An antibody Fv against an Aspergillus inhibitor I9 domain-containing protein

The starting design is an antibody Fv that sits across the strands and loops of an inhibitor I9 domain-containing protein from Aspergillus.

Target: MKSLPTLFLGCLSLSFANPIVVTYPKDTPPSVLENAMKSVIDAGGRITHRFQLINGFSADAPESAVQQISVQSAKYNPTIENDLPVSIQ

Starting design: VH: QVQLEQSGAEVKKPGSSVKVSCKASGPIRGLTFFSWVRQAPGQGLEWMGRILPNHGVTNYAQKFQGRVTFTADKSTATSYMELRSLKSEDTAVYYCARHPGILPDVGMDVWGLGTTVTVSS VL: DIVMTQSPLSLPVIPGEPASISCRSSQSLVLSLGYNTLDWYLQKPGQSPQLLIYLVSKRFSGVPDRFSGSGSGTDFTLTISRVEAEDVGVYYCLQDDPDTPATFGGGTKLEIK

The two are predicted to dock like this:
């Protein structure tokens, strides 16, 4: 962020990392998943769970990590979920 | 809004198989997945398993491992549950239900009306 | 599989009075991003189940605010602050996890006295 609110001063709640889930198709090379997790860690986030059956993980990750994962693994068709309201479909 | 249309009631003999379909009214997107839940007459809900069509992943309750297979056809937005080696205790209403995704995990927000499967000699 | 135990099995209530339903898991649930979730469903007579509460305490869209959920670890509670006639049915808790089998509680039948 820019965080910042204000210019943006009404809210001083800074979120440097947000919950995400990143998954890949089952045939995706393991190194793609490993690189995505590394991108989260390198950006100052943390991995909260590595799924056993789904080829993916959950994390607290800054937006910079999300964008890097999107770019670096684009050809592997990742699915990235953020903490968005699911009732709006 | 998504709706789930299930195939019609079935009467089966012991030892046979049944395949129930569940068609979603819209495309299967992202991490949307489907669960199958059954309910025998006068009994509670029993979770059978789930399928994540866009990832080719299935997860079955231990009780049904080896007897049940879930498949999906993304082009028709249809999920299938096949239960083999039917027994009289498999007589139940079989529901499909949708999960919109894993984050946030809302649970089963849309349910089909159920498909009655009767297993009798 | 995680066993979910509900109590009571049957809950007769006078309209306008509160009701409380307990759900216990055979092992501690890891909630939020650590996974295992706890949901509550209602099956009204003759209908498919419907979602009431997800992630322990979040009301699903359209669910009246007289329904609330709470709990952690192994103990979870659904509370109805003032029961209405339309609340009749069987209530189920569900633990769920992307990697392991989900399990329902045995159900609690709420009836009007």

Structures and outcomes alike are computed, so any judgment of binding is a prediction untested by experiment. Numbering is sequential along each chain. Binder residues are marked VH or VL, and unmarked residues are the target's.

CDR-H3 lies against P19 to V21 and hydrogen-bonds to E81, while CDR-H1 covers T23, T79 and E81. CDR-H2 and the VL loops surround the stretch from H49 to I54. Each candidate is made from the parent, the best design so far, and compared with it.

The first candidate changes VH I to T at position 102, VL P to L at 98 and VL D to S at 99. VH I102 touches V21 and E81, VL P98 rests on F51, and VL D99 hydrogen-bonds to H49 and the backbone of Q52 and L53. It underperforms in silico, with no reliable placement on the target. Serine may be too short to replace the aspartate's bonds.

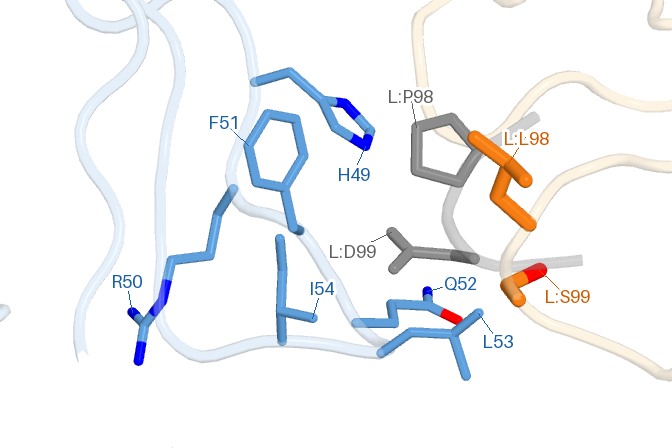
VL D to S at 99 and P to L at 98 appear beside H49 to I54, with old side chains gray, new ones orange and target residues blue. The close-ups each come from a single predicted structure, whose polar contacts are dashed; only those that persist from model to model count as bonds in the text.

Next come VH H to N at position 55, VH N to F at 59 and VL Y to I at 35. The old residues respectively hydrogen-bond to T23, touch L53, and lie against H49 and F51. This candidate underperforms, and its pose is too uncertain to reveal why.

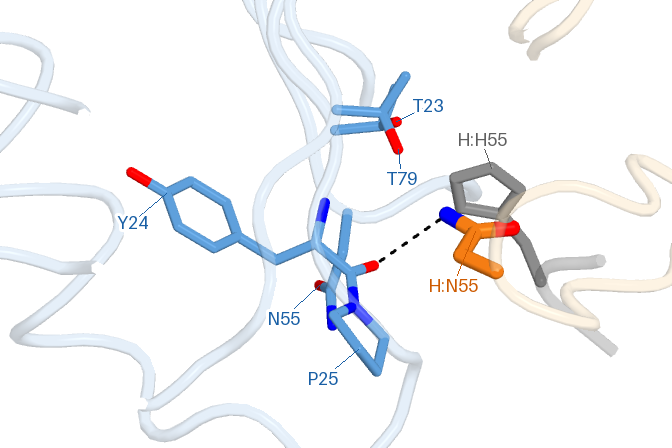
VH H to N at 55 is shown with T23, Y24 and P25.

Another candidate changes VH N to Q at position 54, H to L at 55 and G to D at 56, plus VL T to S at 100. VH H55 bonds to T23 and VH G56 grazes K26, while the others lack lasting contacts. It outperforms in silico and becomes the parent. VH L55 packs against T23 and I54, suggesting that this patch suits a nonpolar side chain, though the changes share the credit. VL D99 loses its H49 bond but gains L53 packing and a bond to the I54 backbone.

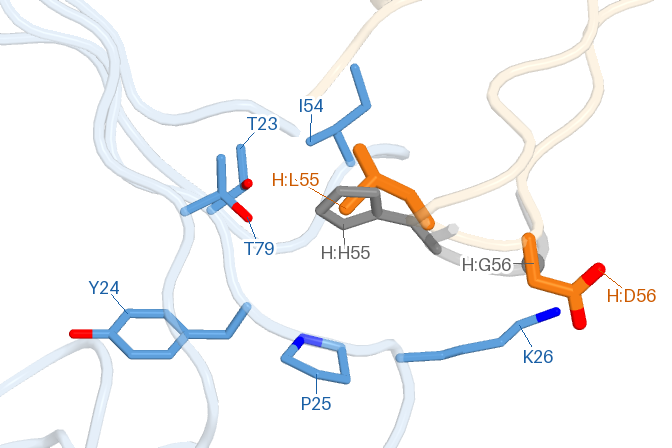
VH H to L at 55 and G to D at 56 are drawn near T23, K26 and I54.

VH D to E at position 56 and L to Y at 103 are then combined with VL Y to R at 35. VH D56 brushes K26, VH L103 spans P19 to V21 and E81 to D83, and VL Y35 meets H49, F51 and S58. The result underperforms. VL R35 trades that packing for a salt bridge to D83, and VH Y103 loses I20 and D83, perhaps because a flat ring fits less closely.

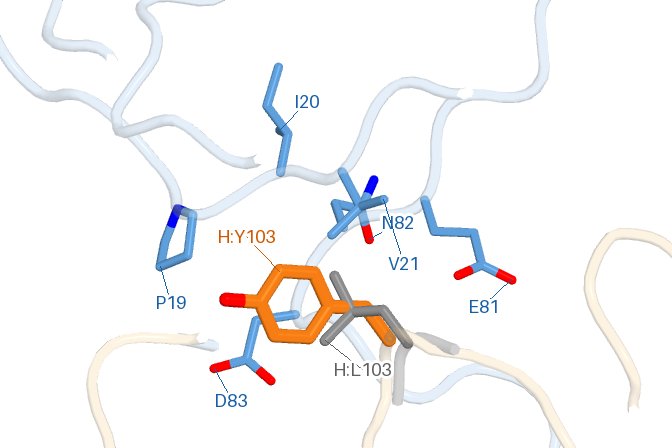
VH L to Y at 103 is shown among P19 to V21 and E81 to D83.

The following candidate makes VH L to I at position 31, VH G to E at 101, VL L to F at 33 and VL Y to F at 35. VH L31 covers T23, T79 and E81, and VH G101 skims E81. VL L33 touches P19 and T48, and VL Y35 touches H49, F51 and S58. It underperforms by a wide margin and finds no dependable pose. The new glutamate could crowd or repel E81.

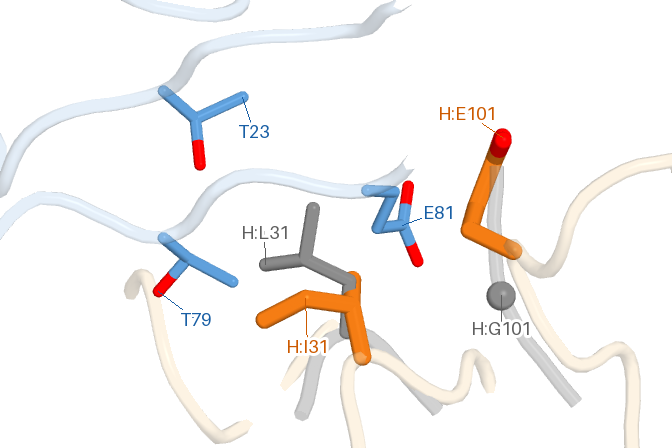
VH L to I at 31 and G to E at 101 are overlaid on the parent's pose near T23, T79 and E81.

VH G to S at position 101, beside E81, now accompanies VL L to N at 33, P to D at 98 and D to H at 99. VL L33 contacts P19 and T48, VL P98 meets F51, and VL D99 holds the F51 to I54 loop. The candidate heavily underperforms, leaving no trustworthy complex. Histidine probably cannot reproduce the way a carboxylate accepts several backbone hydrogen bonds.

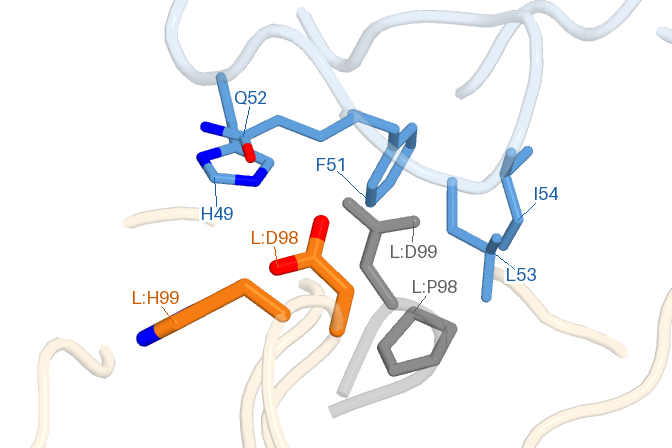
VL D to H at 99 and P to D at 98 are placed on the parent's pose beside H49 and F51 to I54.

A pair of VH changes follows: N to R at position 59, which touches L53, and L to W at 103, which lies between P19 and D83. Together they greatly underperform. No clear pose emerges, and either larger side chain might be too bulky.

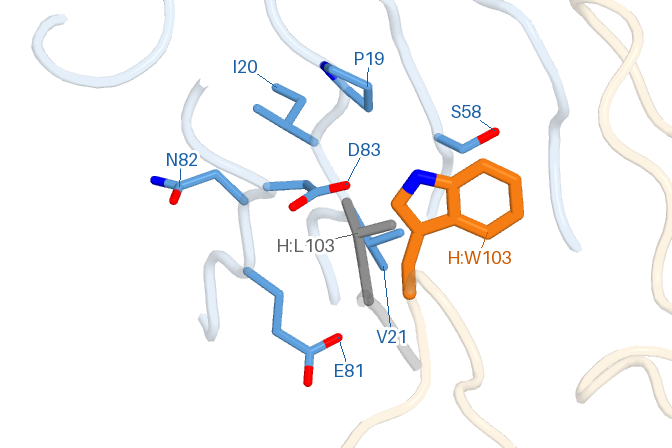
VH L to W at 103 is superimposed on the parent's pose near P19 to V21 and E81 to D83.

Within CDR-H2, a candidate changes VH L to Y at positions 52 and 55, D to Y at 56 and T to I at 58. Both leucines contact I54, VH L55 also meets T23, and the others graze K26 and L53 respectively. It underperforms severely, without a credible pose. Clustered tyrosines may overfill the space around I54.

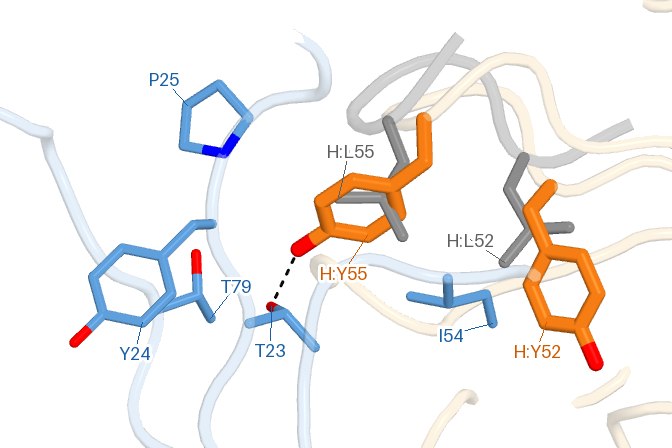
VH L to Y at 52 and 55 is shown near T23 and I54.

Then come VH G to R at position 101, VH I to Q at 102 and VL Y to L at 35. The old VH residues lie by E81 and V21, and the tyrosine by H49, F51 and S58. This set also greatly underperforms and cannot be placed reliably. Since acidic, small and basic replacements for VH G101 all accompany losses, the loop may need glycine's flexibility.

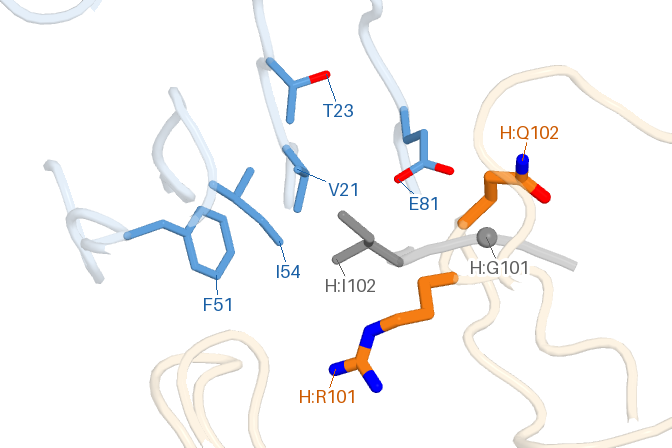
VH I to Q at 102 and G to R at 101 are laid over the parent's pose near V21 and E81.

The next candidate changes VH L to I at position 52, VH V to T at 57 and VL Y to K at 35. The old residues pack against I54, against L53, and against H49, F51 and S58, respectively. It outperforms in silico and becomes the parent. VH I52 keeps I54, VH T57 only brushes K26 and L53, and VL K35 makes no lasting contact. The pose shifts, bringing VL S32 against H49 and F51 with a backbone bond to S58, while some packing on I54, P19 and F51 is lost. The new seating may explain the gain, since the changed side chains add little themselves.

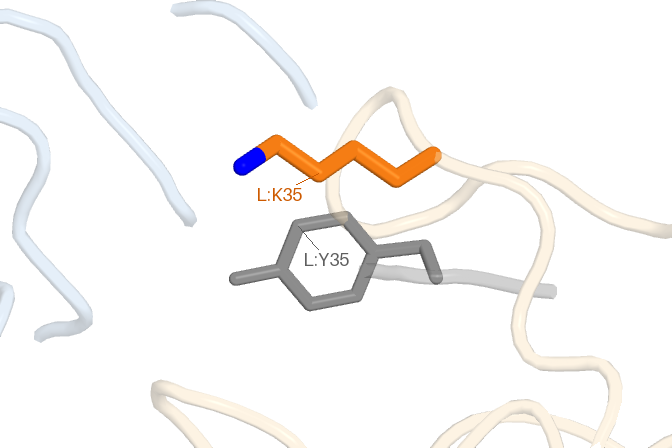
VL Y to K at 35 is shown with the old binder laid onto the new pose and no target residue near enough to draw.

VH F to I at position 33, VH P to S at 104 and VL S to L at 32 come next. VH F33 has no stable contact, VH P104 skims N82 and D83, and VL S32 meets H49, F51 and S58. The candidate underperforms sharply, with its placement unresolved. Leucine may not fit the serine's space.

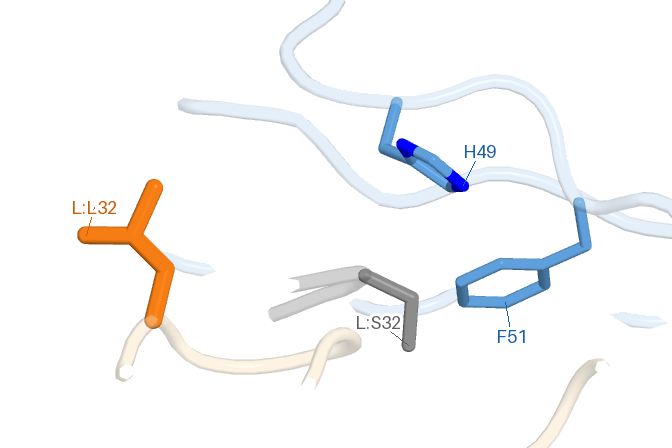
VL S to L at 32 is overlaid on the parent's pose beside H49 and F51.

Another set changes VH R to M at position 29, G to A at 101 and I to R at 102, with VL S to N at 32. VH R29 makes no lasting contact, the other VH residues adjoin E81 and V21, and VL S32 lies by H49, F51 and S58. It underperforms by far and yields no firm pose, again consistent with little room at VH 101 or VL 32.

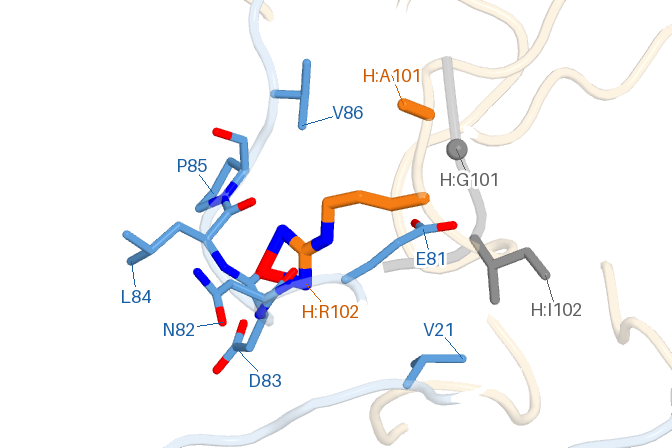
VH I to R at 102 and G to A at 101 are drawn near V21 and E81 to V86.

In CDR-H3, VH P to K at position 100, which grazes I88, joins VH L to H at 103, which spans P19 to V21 and E81 to D83. The candidate roughly matches the parent, which stays. VH K100 has no lasting contact, and VH H103 loses P19 and I20 but retains the rest, including the E81 backbone bond. A modest ring seems better tolerated than larger ones.

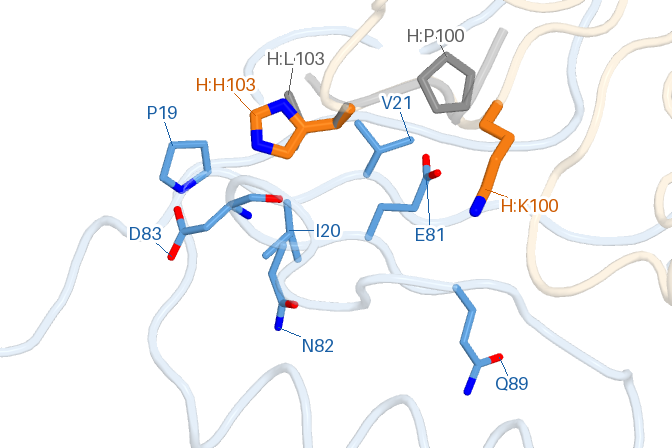
VH L to H at 103 and P to K at 100 appear near P19 to V21 and E81 to D83.

A further candidate reverts VH I to L at position 52 and changes VL P to I at 98. VH I52 packs against I54, which VL P98 only skims. It outperforms in silico and becomes the parent. VH L52 keeps its contact and VL I98 reaches both F51 and I54, plausibly burying more nonpolar surface. VH L55 and T57 also close on I54, and VH N59 bonds to the L53 backbone, although VH I102 lets go of V21 and VL S32 loses its S58 bond.

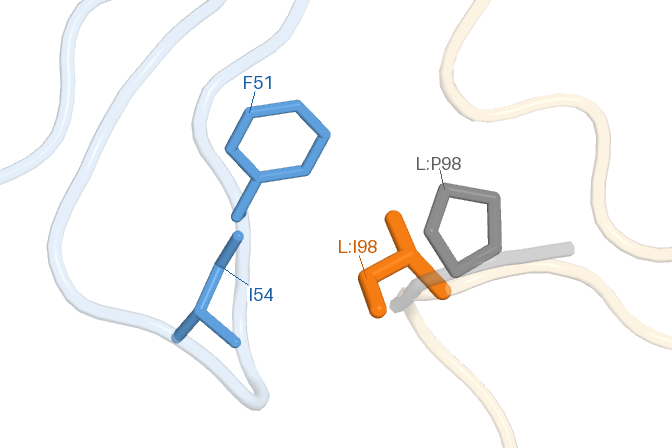
VL P to I at 98 is shown with F51 and I54.

VH R to L at position 50, which brushes L53, is paired with VL D to E at 99, which bonds to H49 and the Q52 and L53 backbone. The pair greatly underperforms, giving no convincing pose. Glutamate keeps the charge, so side-chain length may matter, though the VH change could also be responsible.

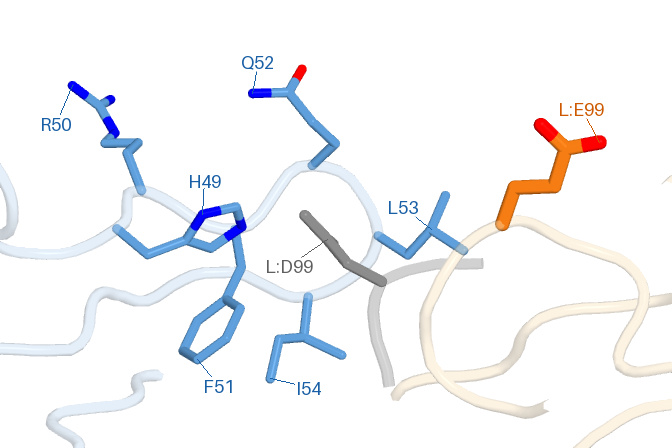
VL D to E at 99 is placed on the parent's pose beside H49 to I54.

Next are VH L to S at position 55 and G to K at 101. VH L55 covers T23, Y24 and I54 and shares a backbone bond with K26, while VH G101 skims E81. This candidate underperforms by a large margin. VH S55 touches only P25, and VH K101 meets E81 and bonds to the N82 backbone. Those additions apparently cannot offset the lost leucine packing, or the loss of glycine itself.

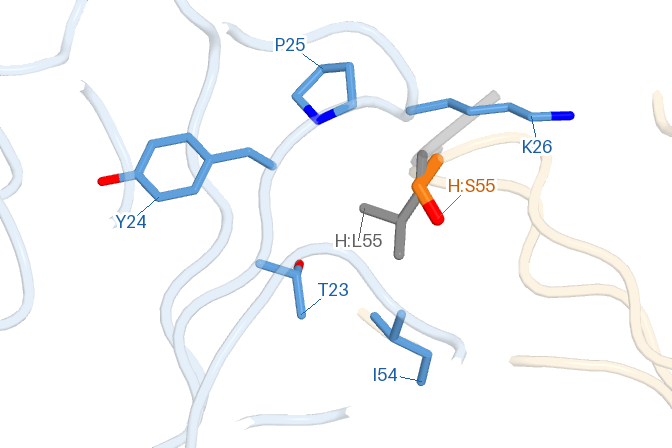
VH L to S at 55 is drawn with T23 to K26 and I54.

The best design is therefore the parent that introduced VL I98. Relative to the start, it carries VH Q54, L55, D56 and T57 and VL K35, I98 and S100. It far outperforms the start in silico, with a confidently predicted interface.

Final design: VH: QVQLEQSGAEVKKPGSSVKVSCKASGPIRGLTFFSWVRQAPGQGLEWMGRILPQLDTTNYAQKFQGRVTFTADKSTATSYMELRSLKSEDTAVYYCARHPGILPDVGMDVWGLGTTVTVSS VL: DIVMTQSPLSLPVIPGEPASISCRSSQSLVLSLGKNTLDWYLQKPGQSPQLLIYLVSKRFSGVPDRFSGSGSGTDFTLTISRVEAEDVGVYYCLQDDIDSPATFGGGTKLEIK

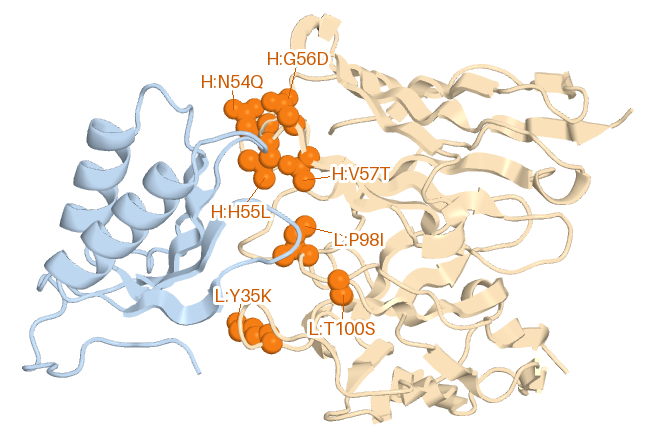
The final complex shows the target in pale blue, the binder in pale orange and the changed side chains as orange spheres.

The predictions favor aliphatic packing around the target's F51 to I54 loop, supplied by VH L52, VH L55 and VL I98, with a short aspartate at VL 99 accepting the loop's backbone hydrogen bonds. They favor VH L31 over T23, T79 and E81, and backbone bonds to E81 from VH 102 and 103, with leucine or possibly histidine at 103. Small residues appear to suit VH 101 (glycine) and VL 32 (serine). The predictions disfavor large aromatics at VH 52, 55 and 103, small polar residues at VH 55, and replacing VL D99. Because every candidate combines changes, these preferences remain inferences.